# Editing a minibinder against a thioesterase domain-containing protein

The starting design was a 78-residue helical minibinder directed at a thioesterase domain-containing protein. All structures and binding outcomes here were computed, and none was measured.

Target: MNQSGTSQQALMGYHELLGMHVVEWQAGRAVVELTIEPKHLNRSGNVHGGVLASMLDSTLSLAGLHCDVPGNIRRGMTLSLTTTFVGPARQGVLRATGTLRGGGQKTYMTSGEIVDEQGNLVAIGEGAFRRRSGSESAEGMPDRQSQLSHSQLRQSKLEEPAE

Starting binder: SKFQKLLDDFKELLKEIDNDDDDETYDKKVILGAQFFAAIRRNPAKRKKYGIKDDDESYDKVTKALFKAIQESDDEAQ

A model of the two together, with the target as the first chain:
């Protein structure tokens, strides 16, 4: 409905820019994967800490935003994110797992970690997030914005029900 | 108990937040809870102090107790 005319559409492309994709999403839990590419690496050949922080930000946020009604959405915003970088990663697939730890209908807390393909711990994180207006209920709200946002339209069109 | 010490320490920190009945105050309490938990998760000495194992079940118990304390603090603001 309201298309404020802000840069909201550009922000929705950020996880696509980095190559993150959701591989599991259910109430209280999200899993995001990223295949490491040269664009993710610092000069030492390790995945940049900003990429790891971005994976945690997205994954931890999503863990509290699962919507019970197919086709509906819930939106959130980050209030605080704490990250500790534990081990290096240079190649392969990174997997971030986020778990909802508590909160009310509006503000919630999650924690999570990133592991490599061998299960080695790469990073951990904790965050506080707030559900935007209309997202406080697990029913969410109709995704009218996705009809105008190519990211949400692509996500909606490409999403398959979990097996 | 060691676990009660965890709760007592967290409740002491909660007292530093103005106890207004608004969203900003609740946000601050949740942020404090996340940071308090983050310190426990990273610090073996703190885990030993509070009797917390480094596993998901123990962390779930910790975070549930932190949010009970947050809710009780929020009810007092009413």
């Amino acid at each position: 409905m309201n298309q404020s005319g802000t840069s909201q559409q550009a922000l929705m492309g950020y996880h696509e820019l980095l190559g993150m994709h959701v591989v599991e999403w259910q109430a209280g839990r999200a899993v995001v994967e990223l295949t490491i590419e040269p664009k993710h690496l610092n000069r030492s050949g390790n995945v940049h800490g900003g990429v790891l922080a971005s994976m945690l930000d997205s994954t931890l946020s999503l863990a509290g935003l699962h919507c019970d009604v197919p086709g509906n959405i819930r939106r959130g915003m980050t209030l605080s994110l704490t990250t500790t970088f534990v081990g290096p990663a240079r190649q392969g697939v990174l997997r971030a797992t986020g778990t909802l730890r508590g909160g009310g209908q509006k503000t919630y807390m999650t924690s999570g970690e990133i592991v490599d393909e061998q299960g080695n711990l790469v990073a951990i994180g904790e965050g506080a997030f707030r559900r935007r207006s209309g997202s406080e209920s697990a029913e969410g709200m109709p995704d009218r914005q996705s009809q105008l946002s190519h990211s949400q339209l692509r996500q909606s069109k490409l999403e398959e029900p979990a097996e | 108990s060691k676990f009660q010490k965890l709760l007592d320490d967290f409740k002491e920190l909660l007292k530093e937040i103005d106890n207004d009945d608004d969203d900003e105050t609740y946000d601050k309490k949740v942020i404090l809870g996340a940071q308090f938990f983050a310190a426990i998760r990273r610090n073996p000495a703190k885990r030993k102090k509070y009797g917390i194992k480094d596993d998901d079940e123990s962390y779930d118990k910790v975070t549930k107790a932190l949010f009970k304390a947050i809710q009780e603090s929020d009810d007092e603001a009413q």

The binder laid helices 2 and 4 across the target's strands. At one end of helix 2, D23 and D27 formed salt bridges with target K106 and R130, respectively. Binder Y26, V30, I31, A34, F37 and A38 covered a surface including target L79, T82, T107 and M109. Farther along, binder R41 and R42 reached target E126. From helix 4, D56, T63 and F67 met the target around R101, G102, G103 and M109.

Each mutant was made from the best design so far, called the incumbent, and compared with it. Edits always refer to binder residues.

## 1. F37H

It would seem from the prediction that F37H lowered affinity. On helix 2, the phenylalanine had rested against target M109 and E126, whereas histidine reached only M109. Binder R42 also lost touch with target I124. A smaller, more polar ring probably covered this patch less well.

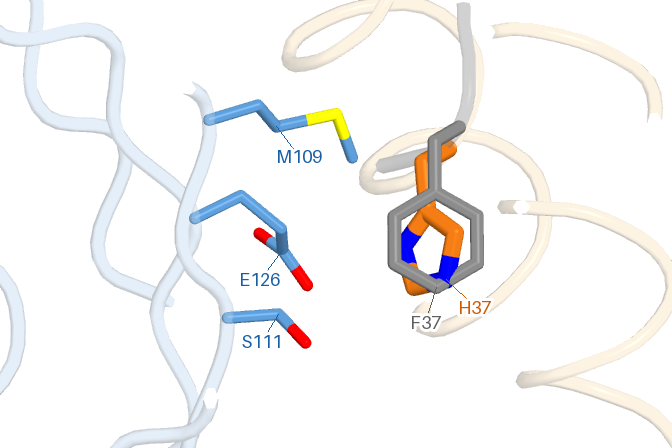
F37H beside target M109, S111 and E126, with the old side chain gray, the new one orange and target residues blue. Each close-up shows one of several predicted models, with close polar atoms joined by dashes; some don't hold up in repeat predictions, and the text doesn't count them.

## 2. D23P + Y26W + R41K

With D23P + Y26W + R41K, binding was expected to fall far below the incumbent's. The mutant could not be placed reliably on the target, so its contacts are unknown. These helix 2 edits replaced residues that had engaged target K106, T107 and the region around E126. Proline can also disrupt a helix, but no single edit could be blamed.

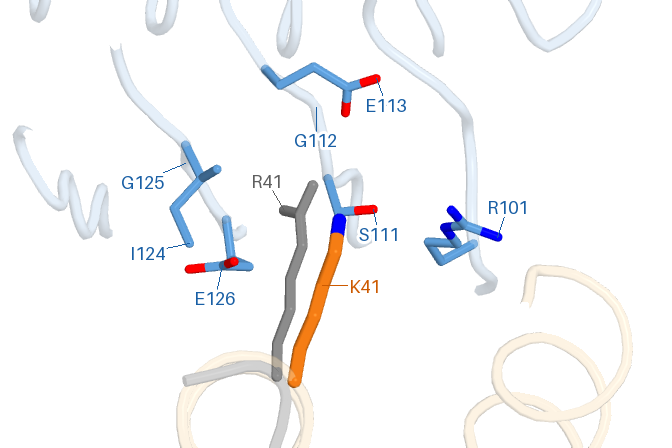
R41K with target residues including G112, E113, G125 and E126.

## 3. D56F

The computed outcome for D56F was a wash. This helix 4 aspartate had formed a salt bridge with target R101, and phenylalanine instead leaned on T99 and R101. The new surface contact may have offset the lost charge pair. Binder R42 again left target I124, suggesting that this contact mattered little. The edit was not kept.

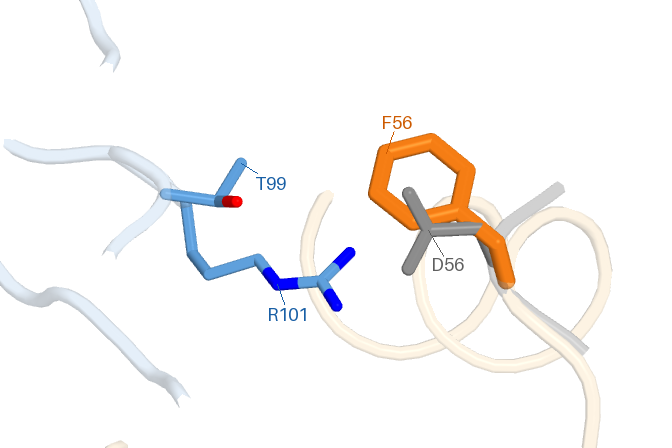
D56F beside target T99 and R101.

## 4. A38M

A38M greatly impaired predicted binding. Alanine and methionine both touched target T82 and E126, so the contacts offer little explanation. One plausible reading is that helix 2 lay too close to the sheet here to accommodate a long side chain.

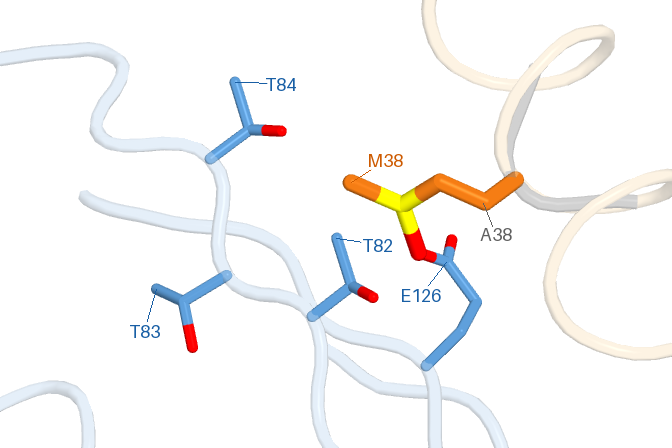
A38M with target T82, T83, T84 and E126.

## 5. Y26S + Y59W + T63L

Carrying Y26S + Y59W + T63L, the binder was predicted to attach far less firmly. Serine gave up the tyrosine's contact with target T107. On helix 4, tryptophan lost Y59's faint contact with target R101, while leucine stayed against R101 and M109 without threonine's hydrogen bond to the R101 backbone. Binder A34 also left target M109, and binder R41 lost its salt bridge to target E113. The cost could not be divided among the edits.

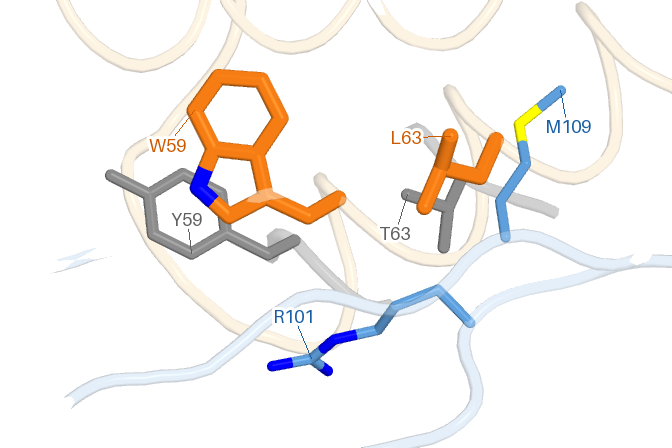
T63L and Y59W near target R101 and M109.

## 6. F37V

F37V made modelled binding weaker. Like histidine, valine kept target M109 but fell short of E126, and binder R41 lost its pairing with target E113. Since valine is nonpolar, greasiness alone appeared insufficient. The size and flat face of phenylalanine probably mattered too.

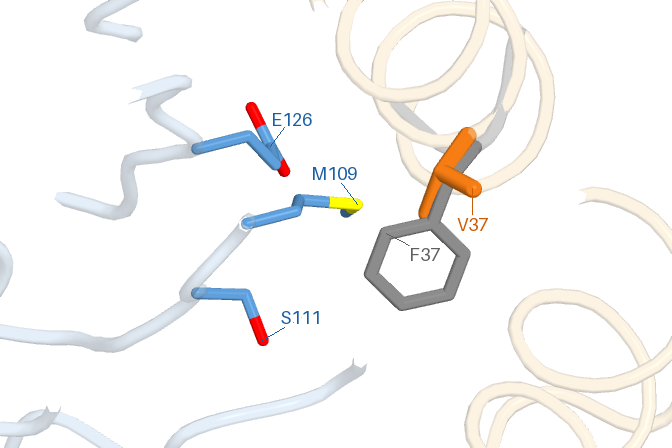
F37V beside target M109, S111 and E126.

## 7. R41K

On its own, R41K appeared to leave predicted affinity much lower. Arginine had hydrogen-bonded to the backbone of target G112 and G125, formed salt bridges with E113 and E126, and lain against I124. Lysine merely grazed S111, G112 and E126. Positive charge was evidently not enough: arginine's broad guanidinium group can donate hydrogen bonds in several directions across a plane, a geometry lysine cannot copy.

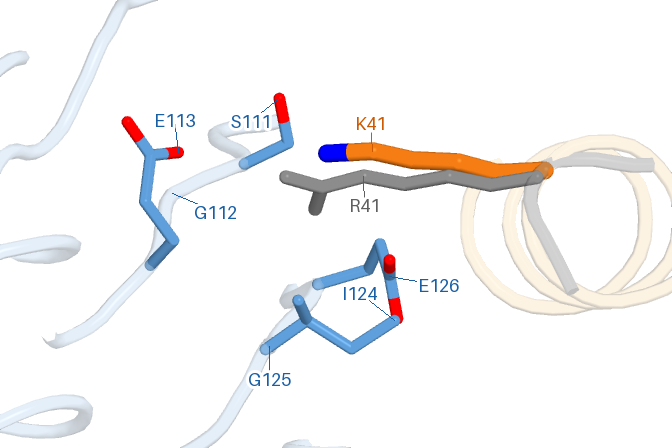
R41K among target S111, G112, E113, I124, G125 and E126.

## 8. R41Y

With R41Y, binding was expected to drop sharply relative to the incumbent. Tyrosine settled against target S111, I124 and E126 and hydrogen-bonded to E113, but arginine's salt bridges and backbone hydrogen bonds were gone. New contacts from binder Y26 to target T107 and binder Y59 to target R101 did not compensate. The site seemed to need both arginine's charge and its shape.

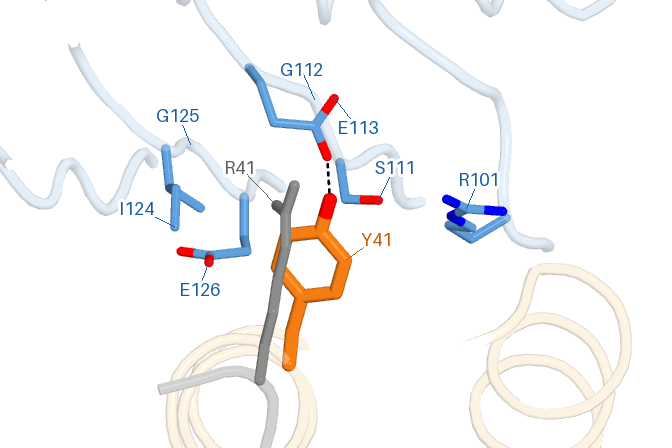
R41Y with target residues including S111, E113, I124 and E126.

## 9. T63F

The predicted result of T63F was a loss. Phenylalanine kept threonine's contacts with target R101 and M109 and added S111, but could not hydrogen-bond to the R101 backbone. Binder V30 also gained target M109. Touching more of the target did not help, perhaps because the ring was too bulky for this spot on helix 4.

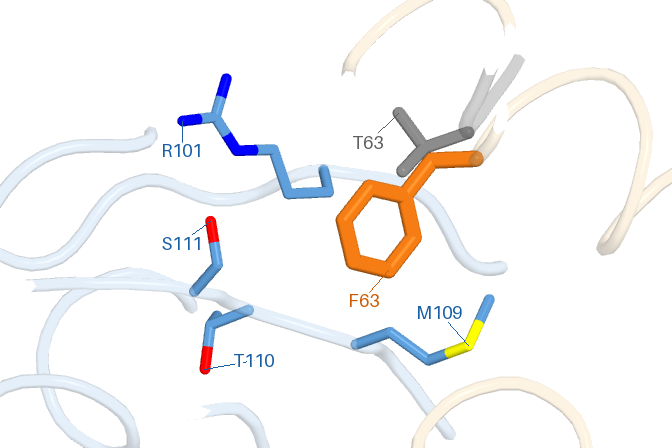
T63F beside target R101, M109, T110 and S111.

## 10. A38Q + R41A + R42N

A38Q + R41A + R42N severely impaired computed binding. No trustworthy bound arrangement emerged. The edits enlarged position 38 and removed both arginines that had paired with target E126, including R42 with its hydrogen bond to target T84. The result agreed with the earlier single edits at 38 and 41 but revealed nothing separate about 42.

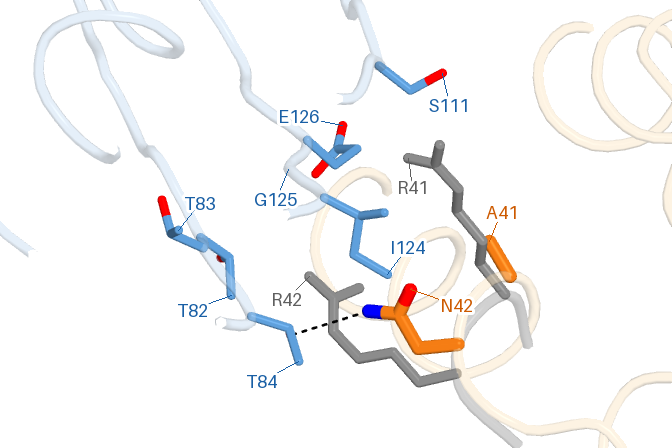
R42N and R41A near target T82, T84, I124 and E126.

## 11. L66I

Carrying L66I, the binder was predicted to hold the target more firmly. Neither side chain at this helix 4 position made lasting contact with the target, and binder R42 lost target I124, so the contacts do not explain the gain. A change in the binder's internal packing is one possibility. This mutant became the incumbent.

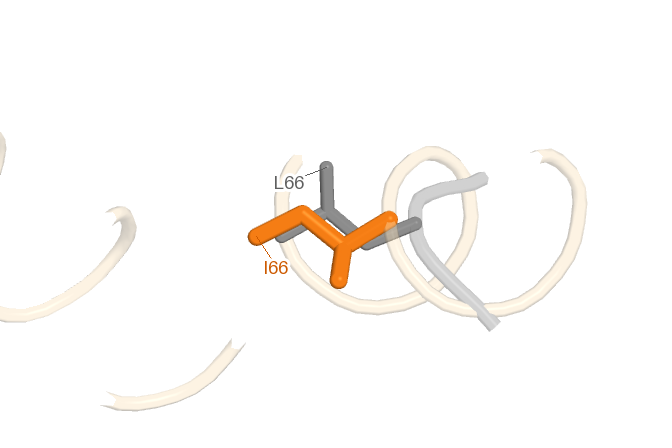
L66I, with no target residue close enough to be drawn.

## 12. S73D

S73D made predicted binding weaker. This helix 4 position had no sustained target contact as either serine or aspartate, although binder V30 gained a contact with target Y108. The interface gave no clear reason for the loss. Aspartate's charge or its poor fit to helices may have contributed.

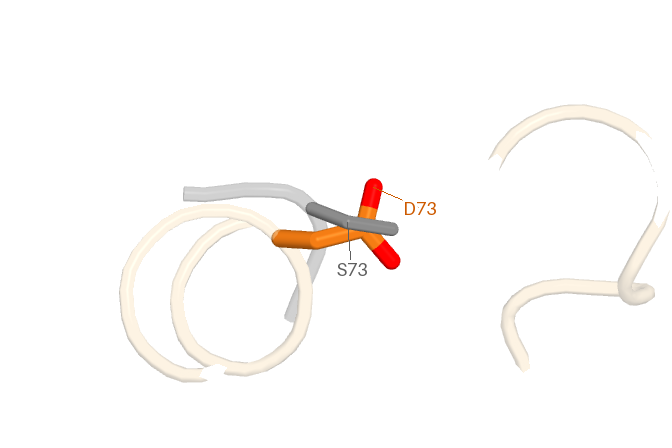
S73D, with no target residue near enough to show.

## 13. V30A + F37Y + Y59F

It would seem that V30A + F37Y + Y59F left modelled affinity far lower. Valine had rested on target T107, while alanine only brushed T107 and A128. In the incumbent, F37 touched target E126; tyrosine added M109 and S111, with a hydrogen bond to S111. Position 59 stayed clear of the target before and after. The added contacts did not rescue the combination, whose edits could not be judged separately.

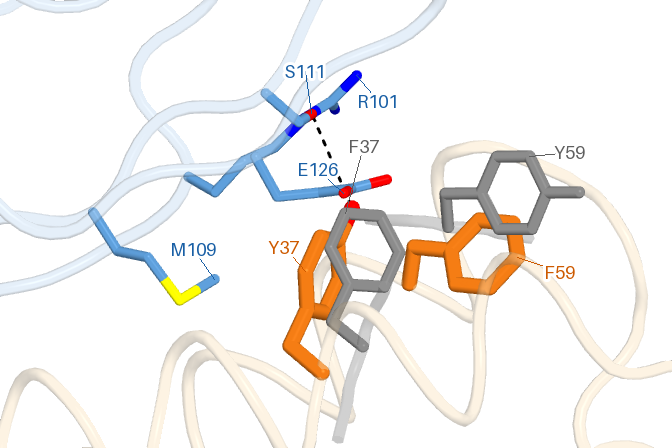
F37Y and Y59F near target R101, M109, S111 and E126.

## 14. V30A

With V30A alone, binding was expected to decrease. Alanine lost valine's contact with target T107 and only skimmed M109 and A128. Binder D27 also lost its hydrogen bond to target T107, despite gains elsewhere by binder A34 and R42. Valine probably filled space that a methyl group could not. The loss was smaller than in mutant 13, suggesting that F37Y, Y59F or both had added to that cost.

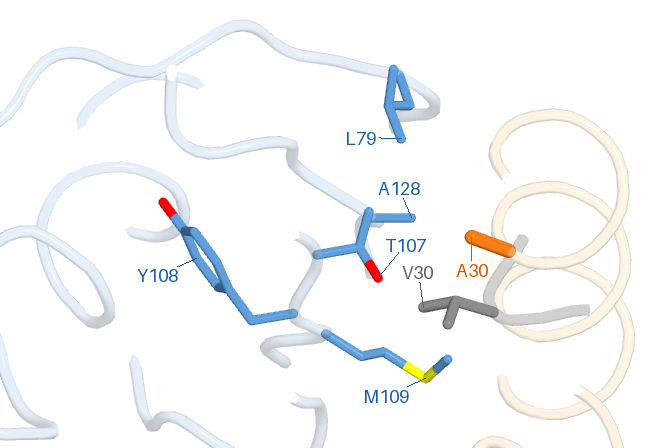
V30A among target L79, T107, Y108, M109 and A128.

## 15. D21G + D27I + D60S

Against the incumbent, the computed outcome for D21G + D27I + D60S was a gain. Loop position 21 remained off the interface. On helix 2, isoleucine gave up aspartate's hydrogen bond to target T107 and salt bridge to R130, lying instead against L79 and R130. On helix 4, serine hydrogen-bonded to target R101, which aspartate had scarcely reached.

A nonpolar neighbor may suit target L79, but no edit was tested alone, and together they also removed considerable negative charge. All three joined L66I in the incumbent.

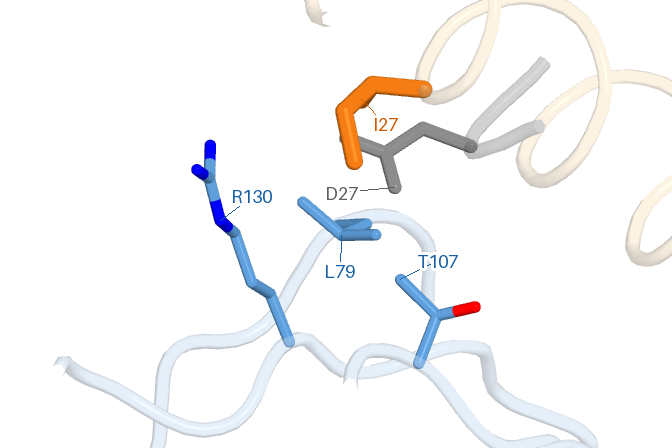
D27I beside target L79, T107 and R130.

## 16. Q35E + F37M + R42Y

Q35E + F37M + R42Y substantially weakened predicted binding. Position 35 remained at the fringe of target S80. Methionine only grazed target E126, where F37 had covered both S111 and E126. Tyrosine rested on target T84, which R42 had by then touched only lightly, and binder D23 lost a salt bridge to target R130. Losing the ring at 37 fitted earlier results, though its share was not isolated.

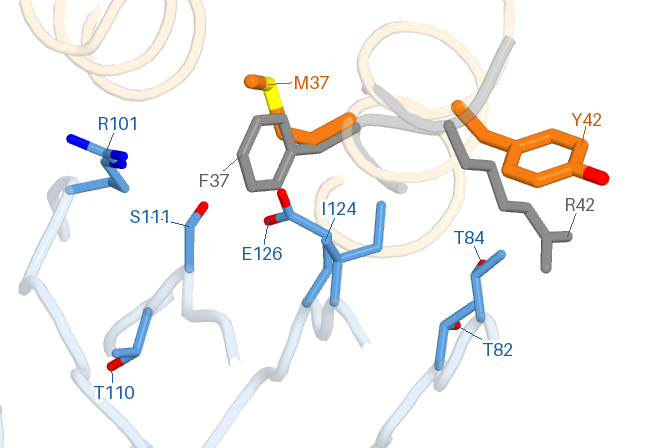
R42Y and F37M with target residues including T84, S111 and E126.

## 17. T63V

Carrying T63V, the binder was expected to attach more firmly. Threonine had touched target R101 and hydrogen-bonded to its backbone. Valine gave up that bond and nestled against R101, G102 and M109. It has nearly threonine's shape, with a methyl replacing the hydroxyl. Read alongside T63F, this suggested that the site favored a compact nonpolar group and could spare the hydrogen bond. The edit was carried forward.

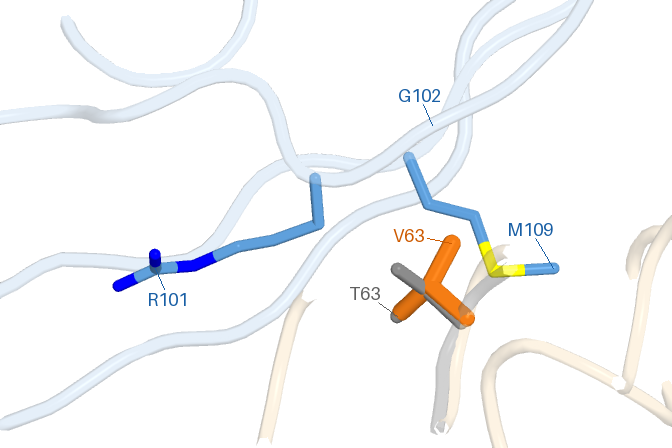
T63V beside target R101, G102 and M109.

## 18. Y59W

Y59W made predicted binding essentially no different. Tyrosine in the incumbent lay against target R101, and tryptophan did likewise. Either aromatic face can shelter an arginine side chain, and the larger ring apparently added nothing. Y59 was retained.

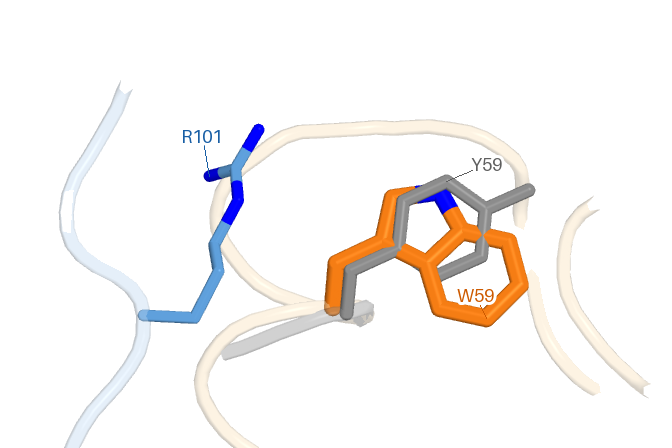
Y59W beside target R101.

## The final design

The best design overall was mutant 17, carrying D21G + D27I + D60S + T63V + L66I. Its predicted binding was far better than that of the starting design, and its interface was modelled with confidence.

Final binder: SKFQKLLDDFKELLKEIDNDGDDETYIKKVILGAQFFAAIRRNPAKRKKYGIKDDDESYSKVVKAIFKAIQESDDEAQ

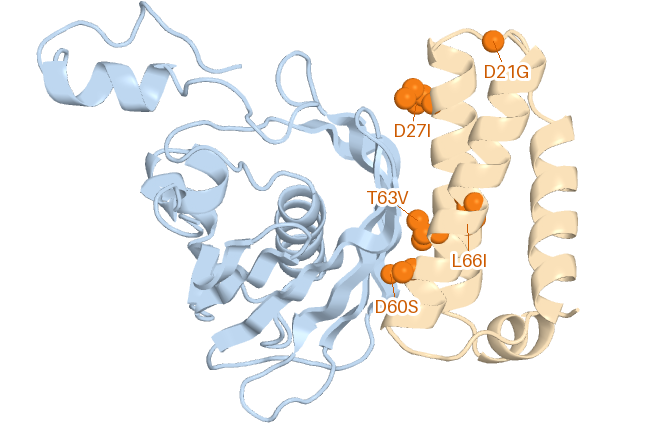
The whole final complex, with the target pale blue, the binder pale orange and side chains that differ from the start as orange spheres.

## What this target wants

The predictions favor arginine at binder position 41, bridging target E113 and E126 while hydrogen-bonding to the backbone of G112 and G125. Nearby on helix 2, they favor phenylalanine at 37 over target S111 and E126, a small alanine at 38 against T82, and valine at 30 against T107. Isoleucine at 27 fitted beside target L79, although it was tested only in combination.

On helix 4, they favor a compact nonpolar side chain at 63, facing target R101, G102 and M109. Around target R101 there was latitude: binder position 56 accepted aspartate or phenylalanine, and 59 accepted tyrosine or tryptophan. Binder F67 covered target G102, G103 and T107 through M109, but was never varied. Away from the interface, isoleucine was favored at 66 and aspartate disfavored at 73, for unclear reasons.

The predictions argue against replacing binder R41, even with lysine, against shrinking 30 or 37, and against bulk at 38 or 63. On this sheet, a side chain's fit appeared to matter more than how many neighbors it touched.